Client: What surface does this nanobody cover on its target, an Smr domain-containing protein from Bacillota?

Target sequence: MISSTIDLHQLTVVEAKDELDRTMDRLPKGTLELVVIHGFRHGQRLKSFVNRYQHPRINRKMKTLNPGQTIFVLKL

Starting nanobody: QVQLQESGGGLVQAGGSLRLSCTTSGLTSDLFLLSWFRQAPGEEREFVGAIRLRFGRTDYADSVKGRFTISRDNAKNTFYLQMNSLKTEDTAVYYCAAGENLDLRNAGSYQYWGQGTQVTVSS

Consultant: It covers a strand around Asp7, the following loop, and a helix bearing acidic Glu15, Asp18 and Glu19, then basic Arg22 and Arg26. Both chains are numbered sequentially, with no antibody scheme. All structures and binding outcomes here are computed, and none is confirmed by experiment.

Client: Take L102S, in CDR3. The binder's Leu102 makes a backbone hydrogen bond with target Thr5.

Consultant: This is predicted to improve binding and becomes the current lead. Ser102 pairs its backbone with target Asp7 instead, rests against Ile6 and hydrogen-bonds to Glu19. A small polar side chain seems to suit this spot between strand and helix, although binder Arg52 loses its bonds to the target's Asp7 side chain and His9 backbone.

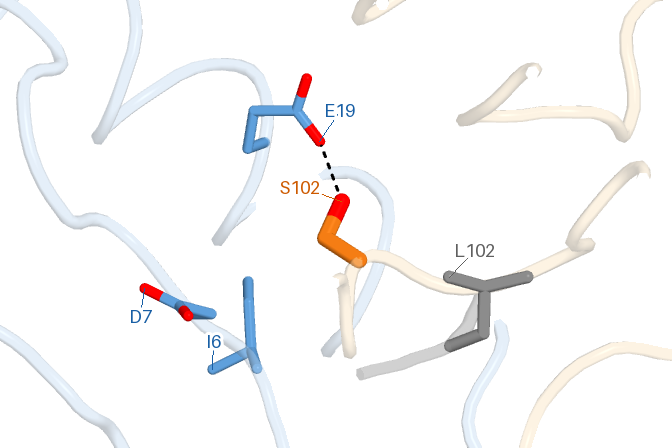
L102S beside target Ile6, Asp7 and Glu19, with the old side chain gray, the new one orange and target residues blue. These views use one predicted model apiece and draw its polar contacts as dashes; only those that persist from model to model count as bonds in the text.

Client: What about F55G+R105H? Binder Phe55 lies against target Glu15 and Asp18, while binder Arg105 grazes target Asp7.

Consultant: The pair is predicted to impair binding severely, and no reliable pose emerges. Removing the ring probably costs support on the helix, though neither mutation is tested alone.

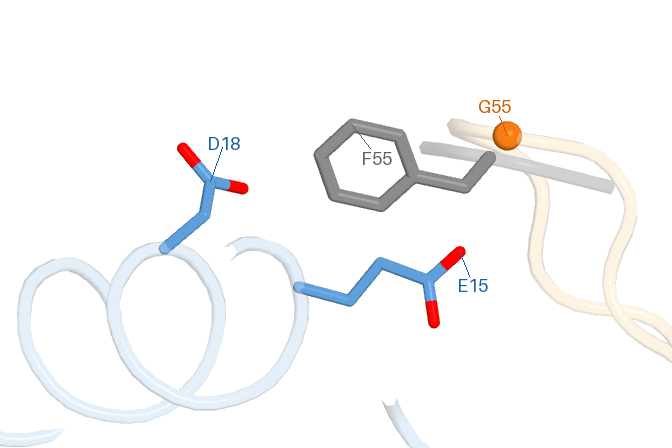
F55G overlaid on the earlier pose, with target Glu15 and Asp18.

Client: And R52T+D103N? Binder Arg52 bonds to the target's Asp7 backbone and touches Leu11; binder Asp103 rests on target Thr5.

Consultant: These are predicted to be very harmful, leaving the nanobody's placement uncertain. Threonine may be too short to replace arginine's contacts, but D103N could also contribute.

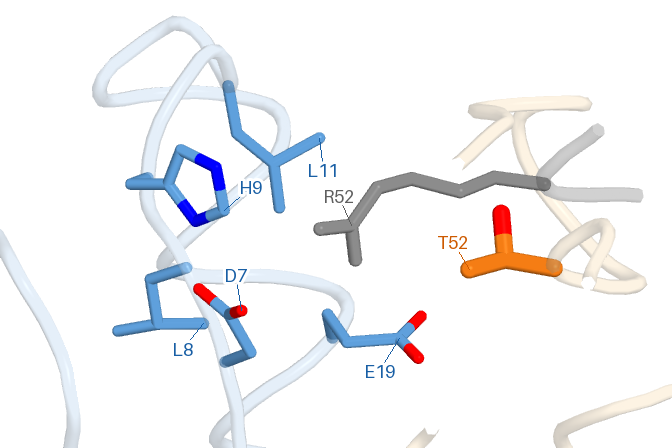
R52T with target Asp7, His9, Leu11 and Glu19.

Client: F32R+F55Y replaces two binder phenylalanines on the target helix, one against Glu19 and Arg22, the other against Glu15 and Asp18. What happens?

Consultant: This design is predicted to improve binding, so both mutations join the current lead. Arg32 forms a salt bridge with target Glu19 and a hydrogen bond with Thr23, despite lying near the target's Arg22 and Arg26. Tyr55 contacts target Leu11, Glu15 and Glu19, and hydrogen-bonds to Asp18, Glu19 and the helix backbone. Both plausibly help by offering hydrogen-bond donors to an acidic surface.

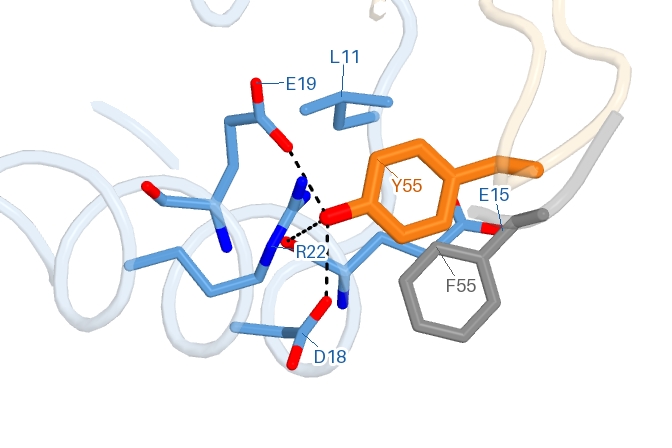
F55Y with target Leu11, Glu15, Asp18 and Glu19.

Client: How about L104V+Q111N? Binder Leu104 leans on target Asp7, and binder Gln111 has no lasting contact.

Consultant: The combination is predicted to be helpful and is carried forward. Val104 still touches target Asp7, Asn111 makes no steady contact, and binder Arg52 regains its salt bridge with that aspartate. The smaller valine might let its neighbors settle, but credit cannot be assigned.

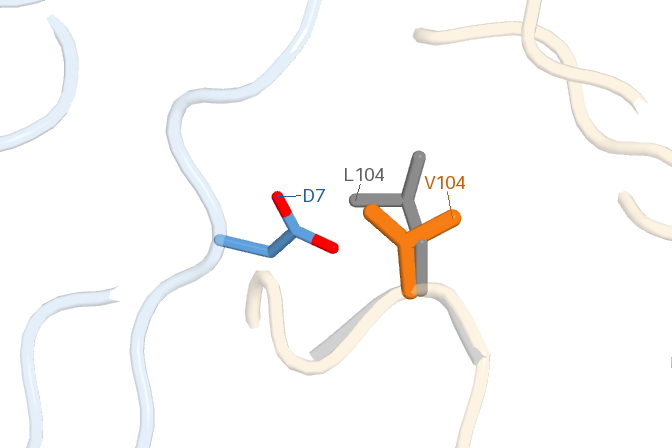
L104V beside target Asp7.

Client: What does S102G do? The serine touches target Ile6 and bonds to Glu19 and the Asp7 backbone.

Consultant: It is predicted to impair binding sharply. Gly102 pairs with the backbone of target Thr5, as the original leucine did. Neither has a hydroxyl, which suggests that serine's bond to target Glu19 holds CDR3 in the preferred alignment.

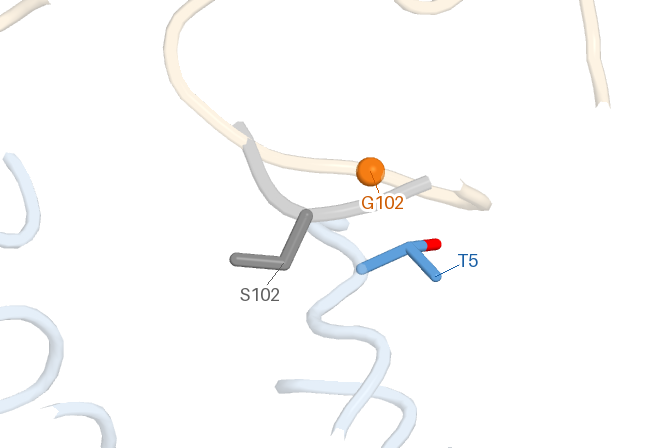
S102G with target Thr5, the old binder overlaid on the new pose.

Client: Consider Y55F+D103L. Binder Tyr55 packs and hydrogen-bonds along the target helix, and binder Asp103 touches target Thr5.

Consultant: That is predicted to be very harmful, with no dependable pose. The loss of tyrosine's hydroxyl, the hydrophobic replacement for aspartate, or both could be responsible.

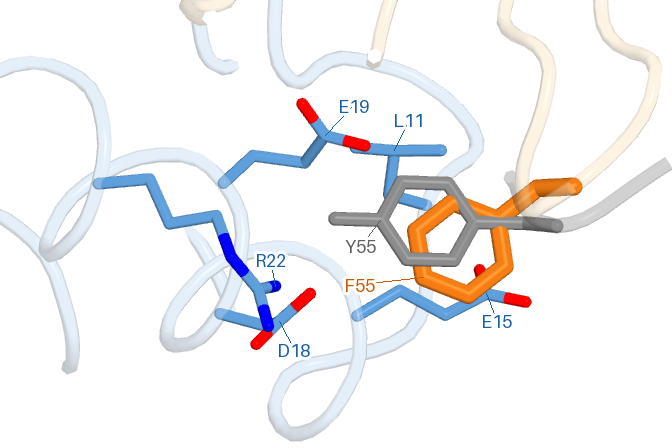
Y55F with target Leu11, Glu15, Asp18 and Glu19.

Client: And Y55F+S102D? Both the binder's tyrosine and its serine hydrogen-bond to target Glu19.

Consultant: Together they are predicted to impair binding greatly, and the complex cannot be modelled with confidence. Target Glu19 would lose both donors and face a negative charge, a likely source of repulsion.

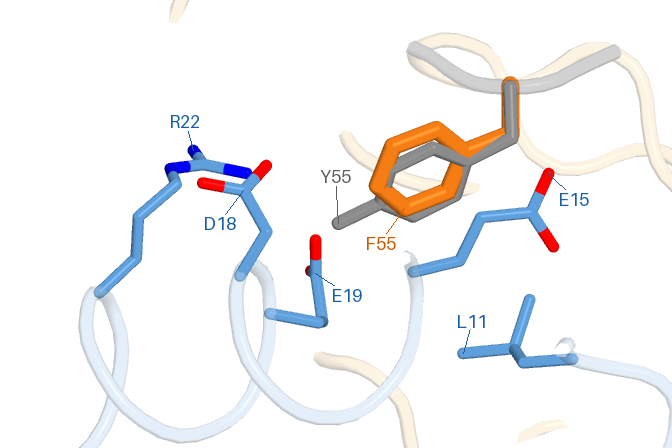
Y55F beside target Glu15, Asp18, Glu19 and Arg22.

Client: In R32K+R54E, the original arginines form salt bridges with target Glu19 and Asp18 respectively, and both lie against target Arg22. How does it fare?

Consultant: It is predicted to be highly harmful, and no trustworthy arrangement appears. Glutamate might suit target Arg22 but would probably repel Asp18, while lysine may not reproduce arginine's spread of bonds. The effects cannot be separated.

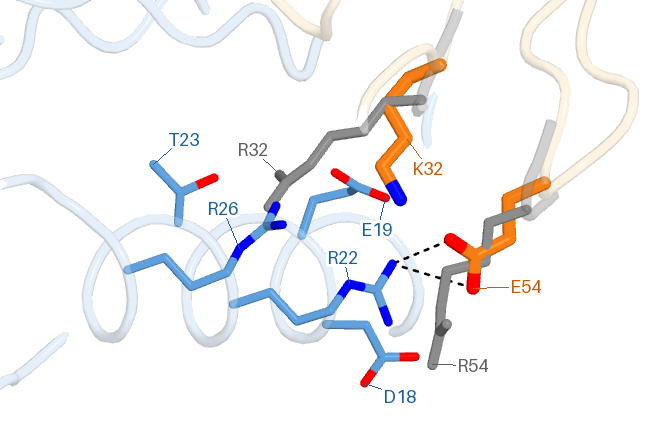
R32K+R54E with target Asp18, Glu19, Arg22, Thr23 and Arg26.

Client: What of T58S+N101T? Binder Thr58 only brushes target Gln10, and binder Asn101 has no steady partner on the target.

Consultant: This design is predicted to improve binding and becomes the current lead. The new residues are just as peripheral, and binder Arg52 loses its salt bridge to target Asp7. The contacts do not explain the gain.

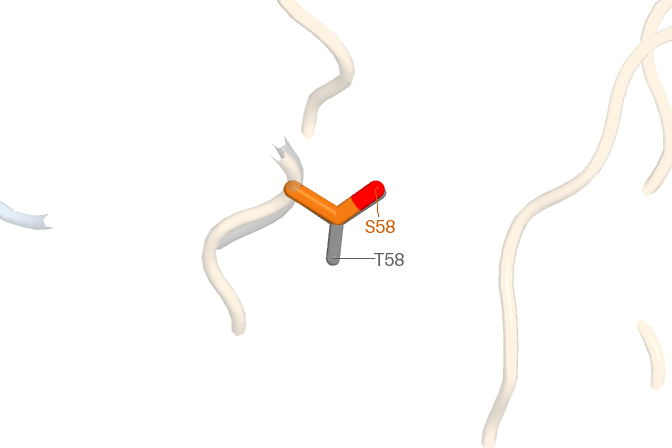
T58S, with no target residue near enough to be drawn.

Client: And T101I+V104I? Binder Thr101 makes no stable contact, while binder Val104 sits against target Asp7.

Consultant: These mutations are predicted to impair binding markedly. Ile101 skims target Ser4 and Thr5, and Ile104 keeps valine's contact. However, binder Ser102 loses its packing against target Ile6, as does binder Tyr55 against target Asp18. Extra bulk in CDR3 may disturb the fit.

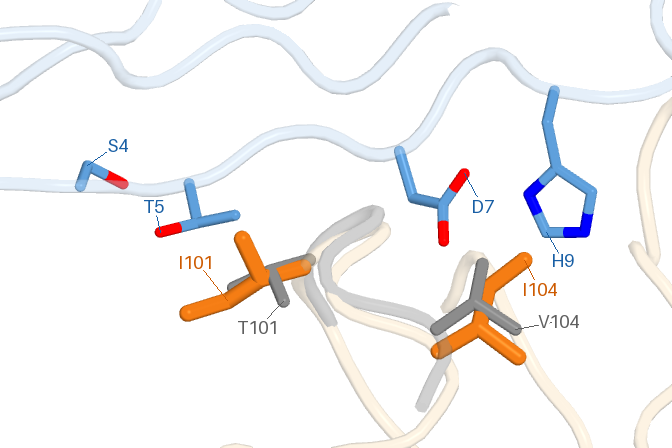
T101I+V104I with target Ser4, Thr5, Asp7 and His9.

Client: How does R32Q+Y55F do? Binder Arg32 bonds to target Glu19 and Thr23, and binder Tyr55 to target Asp18, Glu19 and the helix backbone.

Consultant: It is predicted to be very harmful. Gln32 hardly reaches target Glu19 and Arg22, and Phe55 keeps only packing against target Leu11 and Glu15. Binder Arg54 picks up a salt bridge to target Glu19, apparently too little to replace the lost polar bonds.

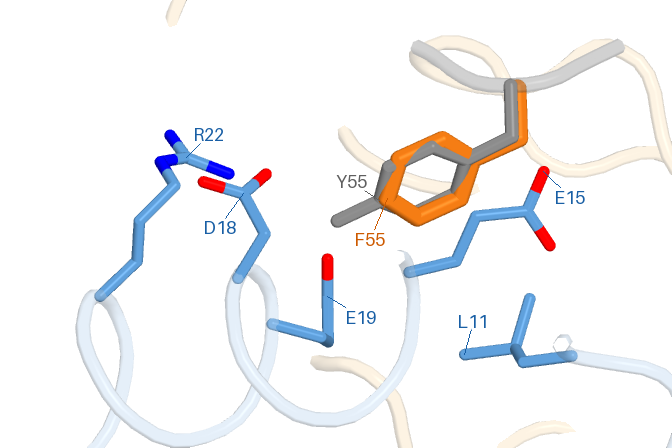
Y55F among target Leu11, Glu15, Glu19 and Arg22.

Client: What about R54N+D103L? The binder's arginine pairs with target Asp18 and touches Arg22; its aspartate meets target Thr5.

Consultant: The pair is predicted to impair binding heavily, with no credible pose to inspect. Asparagine cannot keep the salt bridge, but D103L also appears in an earlier unfavorable design, so either could matter.

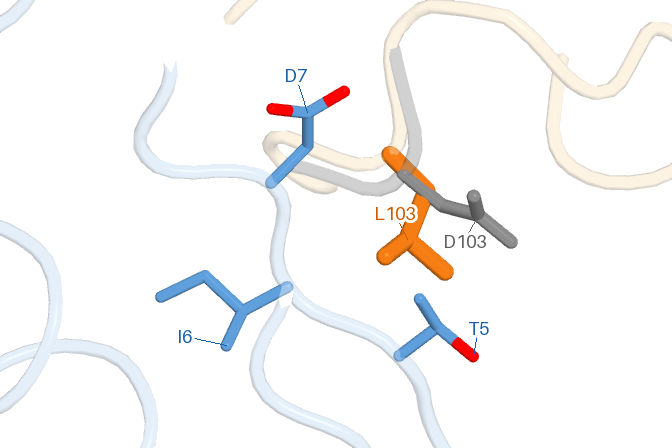
D103L overlaid on the earlier pose, with target Thr5, Ile6 and Asp7.

Client: And R57N+S102R? Binder Arg57 covers target Leu11 and forms a salt bridge with Glu15, while binder Ser102 links target Ile6, Asp7 and Glu19.

Consultant: This is predicted to be severely harmful, and the binding mode is unresolved. Arginine is probably too large for serine's niche, even with an acid nearby, and asparagine gives up a charge pair.

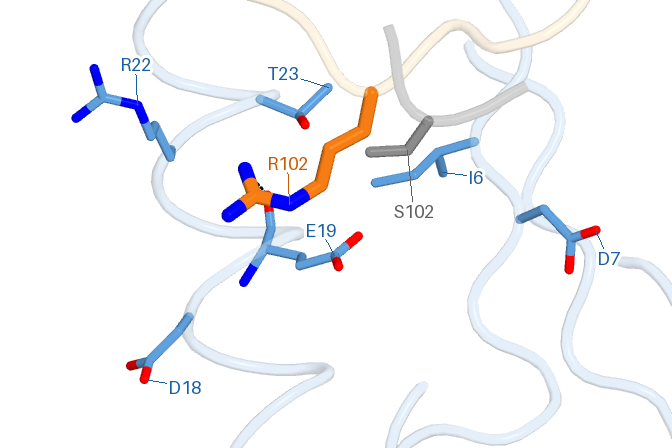
S102R with target Ile6, Asp7, Glu19 and Thr23.

Client: Y55P+S102N changes the binder tyrosine lying along the target helix and the serine bonded to target Asp7 and Glu19. What follows?

Consultant: It is predicted to impair binding drastically, again without a reliable pose. Proline offers neither an aromatic face nor a hydroxyl, and asparagine may be too long to copy serine's geometry.

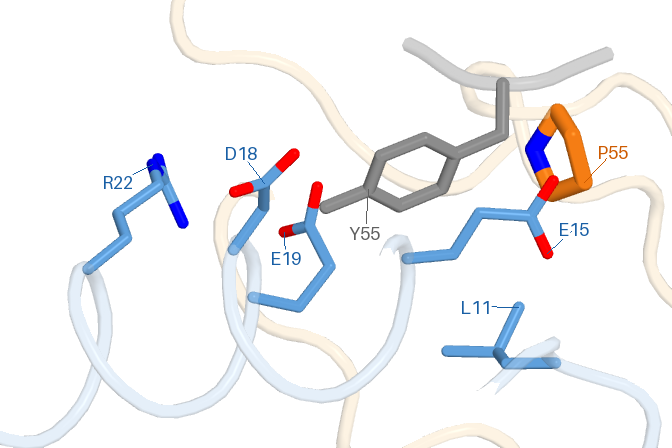
Y55P with target Leu11, Glu15, Asp18 and Glu19.

Client: What about Y55F alone? The tyrosine touches target Leu11, Glu15, Asp18 and Glu19, with hydrogen bonds along the helix.

Consultant: It is predicted to be harmful, though less so than the pairs containing it. Phe55 packs against the same residues but makes none of the hydrogen bonds. That points to the hydroxyl itself as useful.

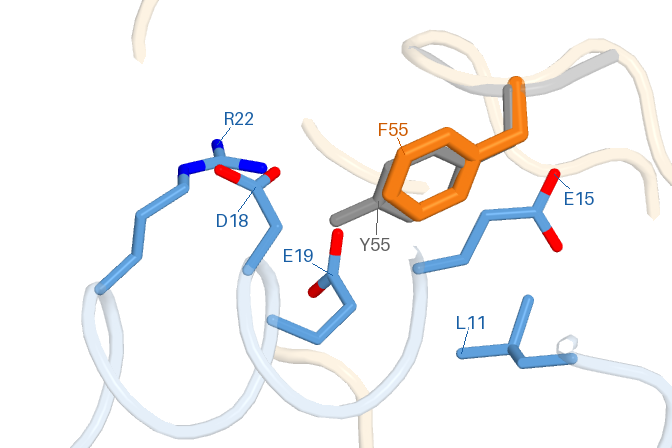
Y55F against target Leu11, Glu15, Asp18 and Glu19.

Client: And R57L? This binder arginine lies over target Leu11 and pairs with Glu15.

Consultant: The mutation is predicted to impair binding. Leu57 makes only glancing contact with target Gln10, Leu11 and Glu15, and binder Arg32 loses its bond to target Thr23. New bonds elsewhere do not appear to make up for arginine's reach and charge.

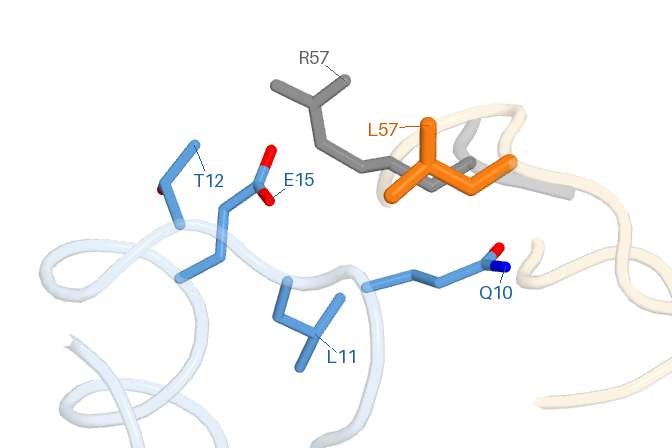
R57L with target Gln10, Leu11, Thr12 and Glu15.

Client: How about D59E+D103I? Binder Asp59 touches target Gln10 and sits near the like-charged Asp7; binder Asp103 rests on target Thr5.

Consultant: They are predicted to be very harmful. The pose shifts, with Ile103 against target Ser4 and Thr23, and Glu59 still near target Asp7. New salt bridges form, but binder Arg32 and Arg52 lose hydrogen bonds to target Thr23 and His9 respectively. Isoleucine may draw CDR3 toward a different patch, though its effect is not isolated.

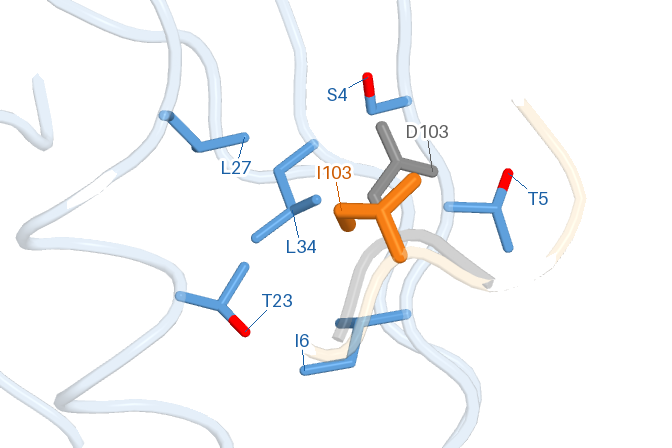
D103I with target Ser4, Thr5, Ile6 and Thr23, the old binder overlaid on the new pose.

Client: Which design comes out best overall?

Consultant: The one carrying F32R+F55Y+T58S+N101T+L102S+L104V+Q111N. It is predicted to bind far better than the starting nanobody, and its interface is modelled with confidence.

Its sequence: QVQLQESGGGLVQAGGSLRLSCTTSGLTSDLRLLSWFRQAPGEEREFVGAIRLRYGRSDYADSVKGRFTISRDNAKNTFYLQMNSLKTEDTAVYYCAAGETSDVRNAGSYNYWGQGTQVTVSS

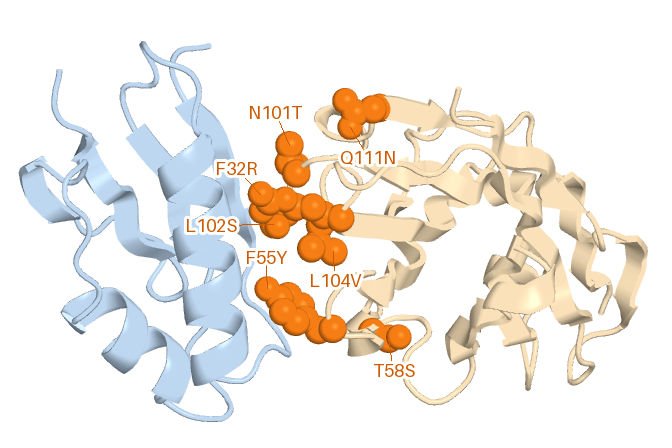
The whole final complex, with the target pale blue, the binder pale orange and side chains that differ from the start as orange spheres.

Client: So what does this target want from a binder?

Consultant: The predictions favor hydrogen-bond donors and positive charges facing the target's acidic helix, especially Glu19. Single mutations give the clearest evidence: serine at binder position 102 to link strand and helix, tyrosine at 55 to combine packing with hydrogen bonds, and arginine at 57 to reach target Glu15.

Paired mutations suggest, less firmly, keeping binder Arg32 for target Glu19 and Thr23, binder Arg54 for target Asp18, and binder Arg52 for the backbone of target Asp7 and His9. They also favor retaining the binder's Asp103 and its compact Thr101 and Val104.

The predictions disfavor stripping the hydroxyl from binder position 55 or 102, adding bulk or negative charge at 102, placing hydrophobic residues at 103, and trading the interface arginines for shorter or acidic side chains.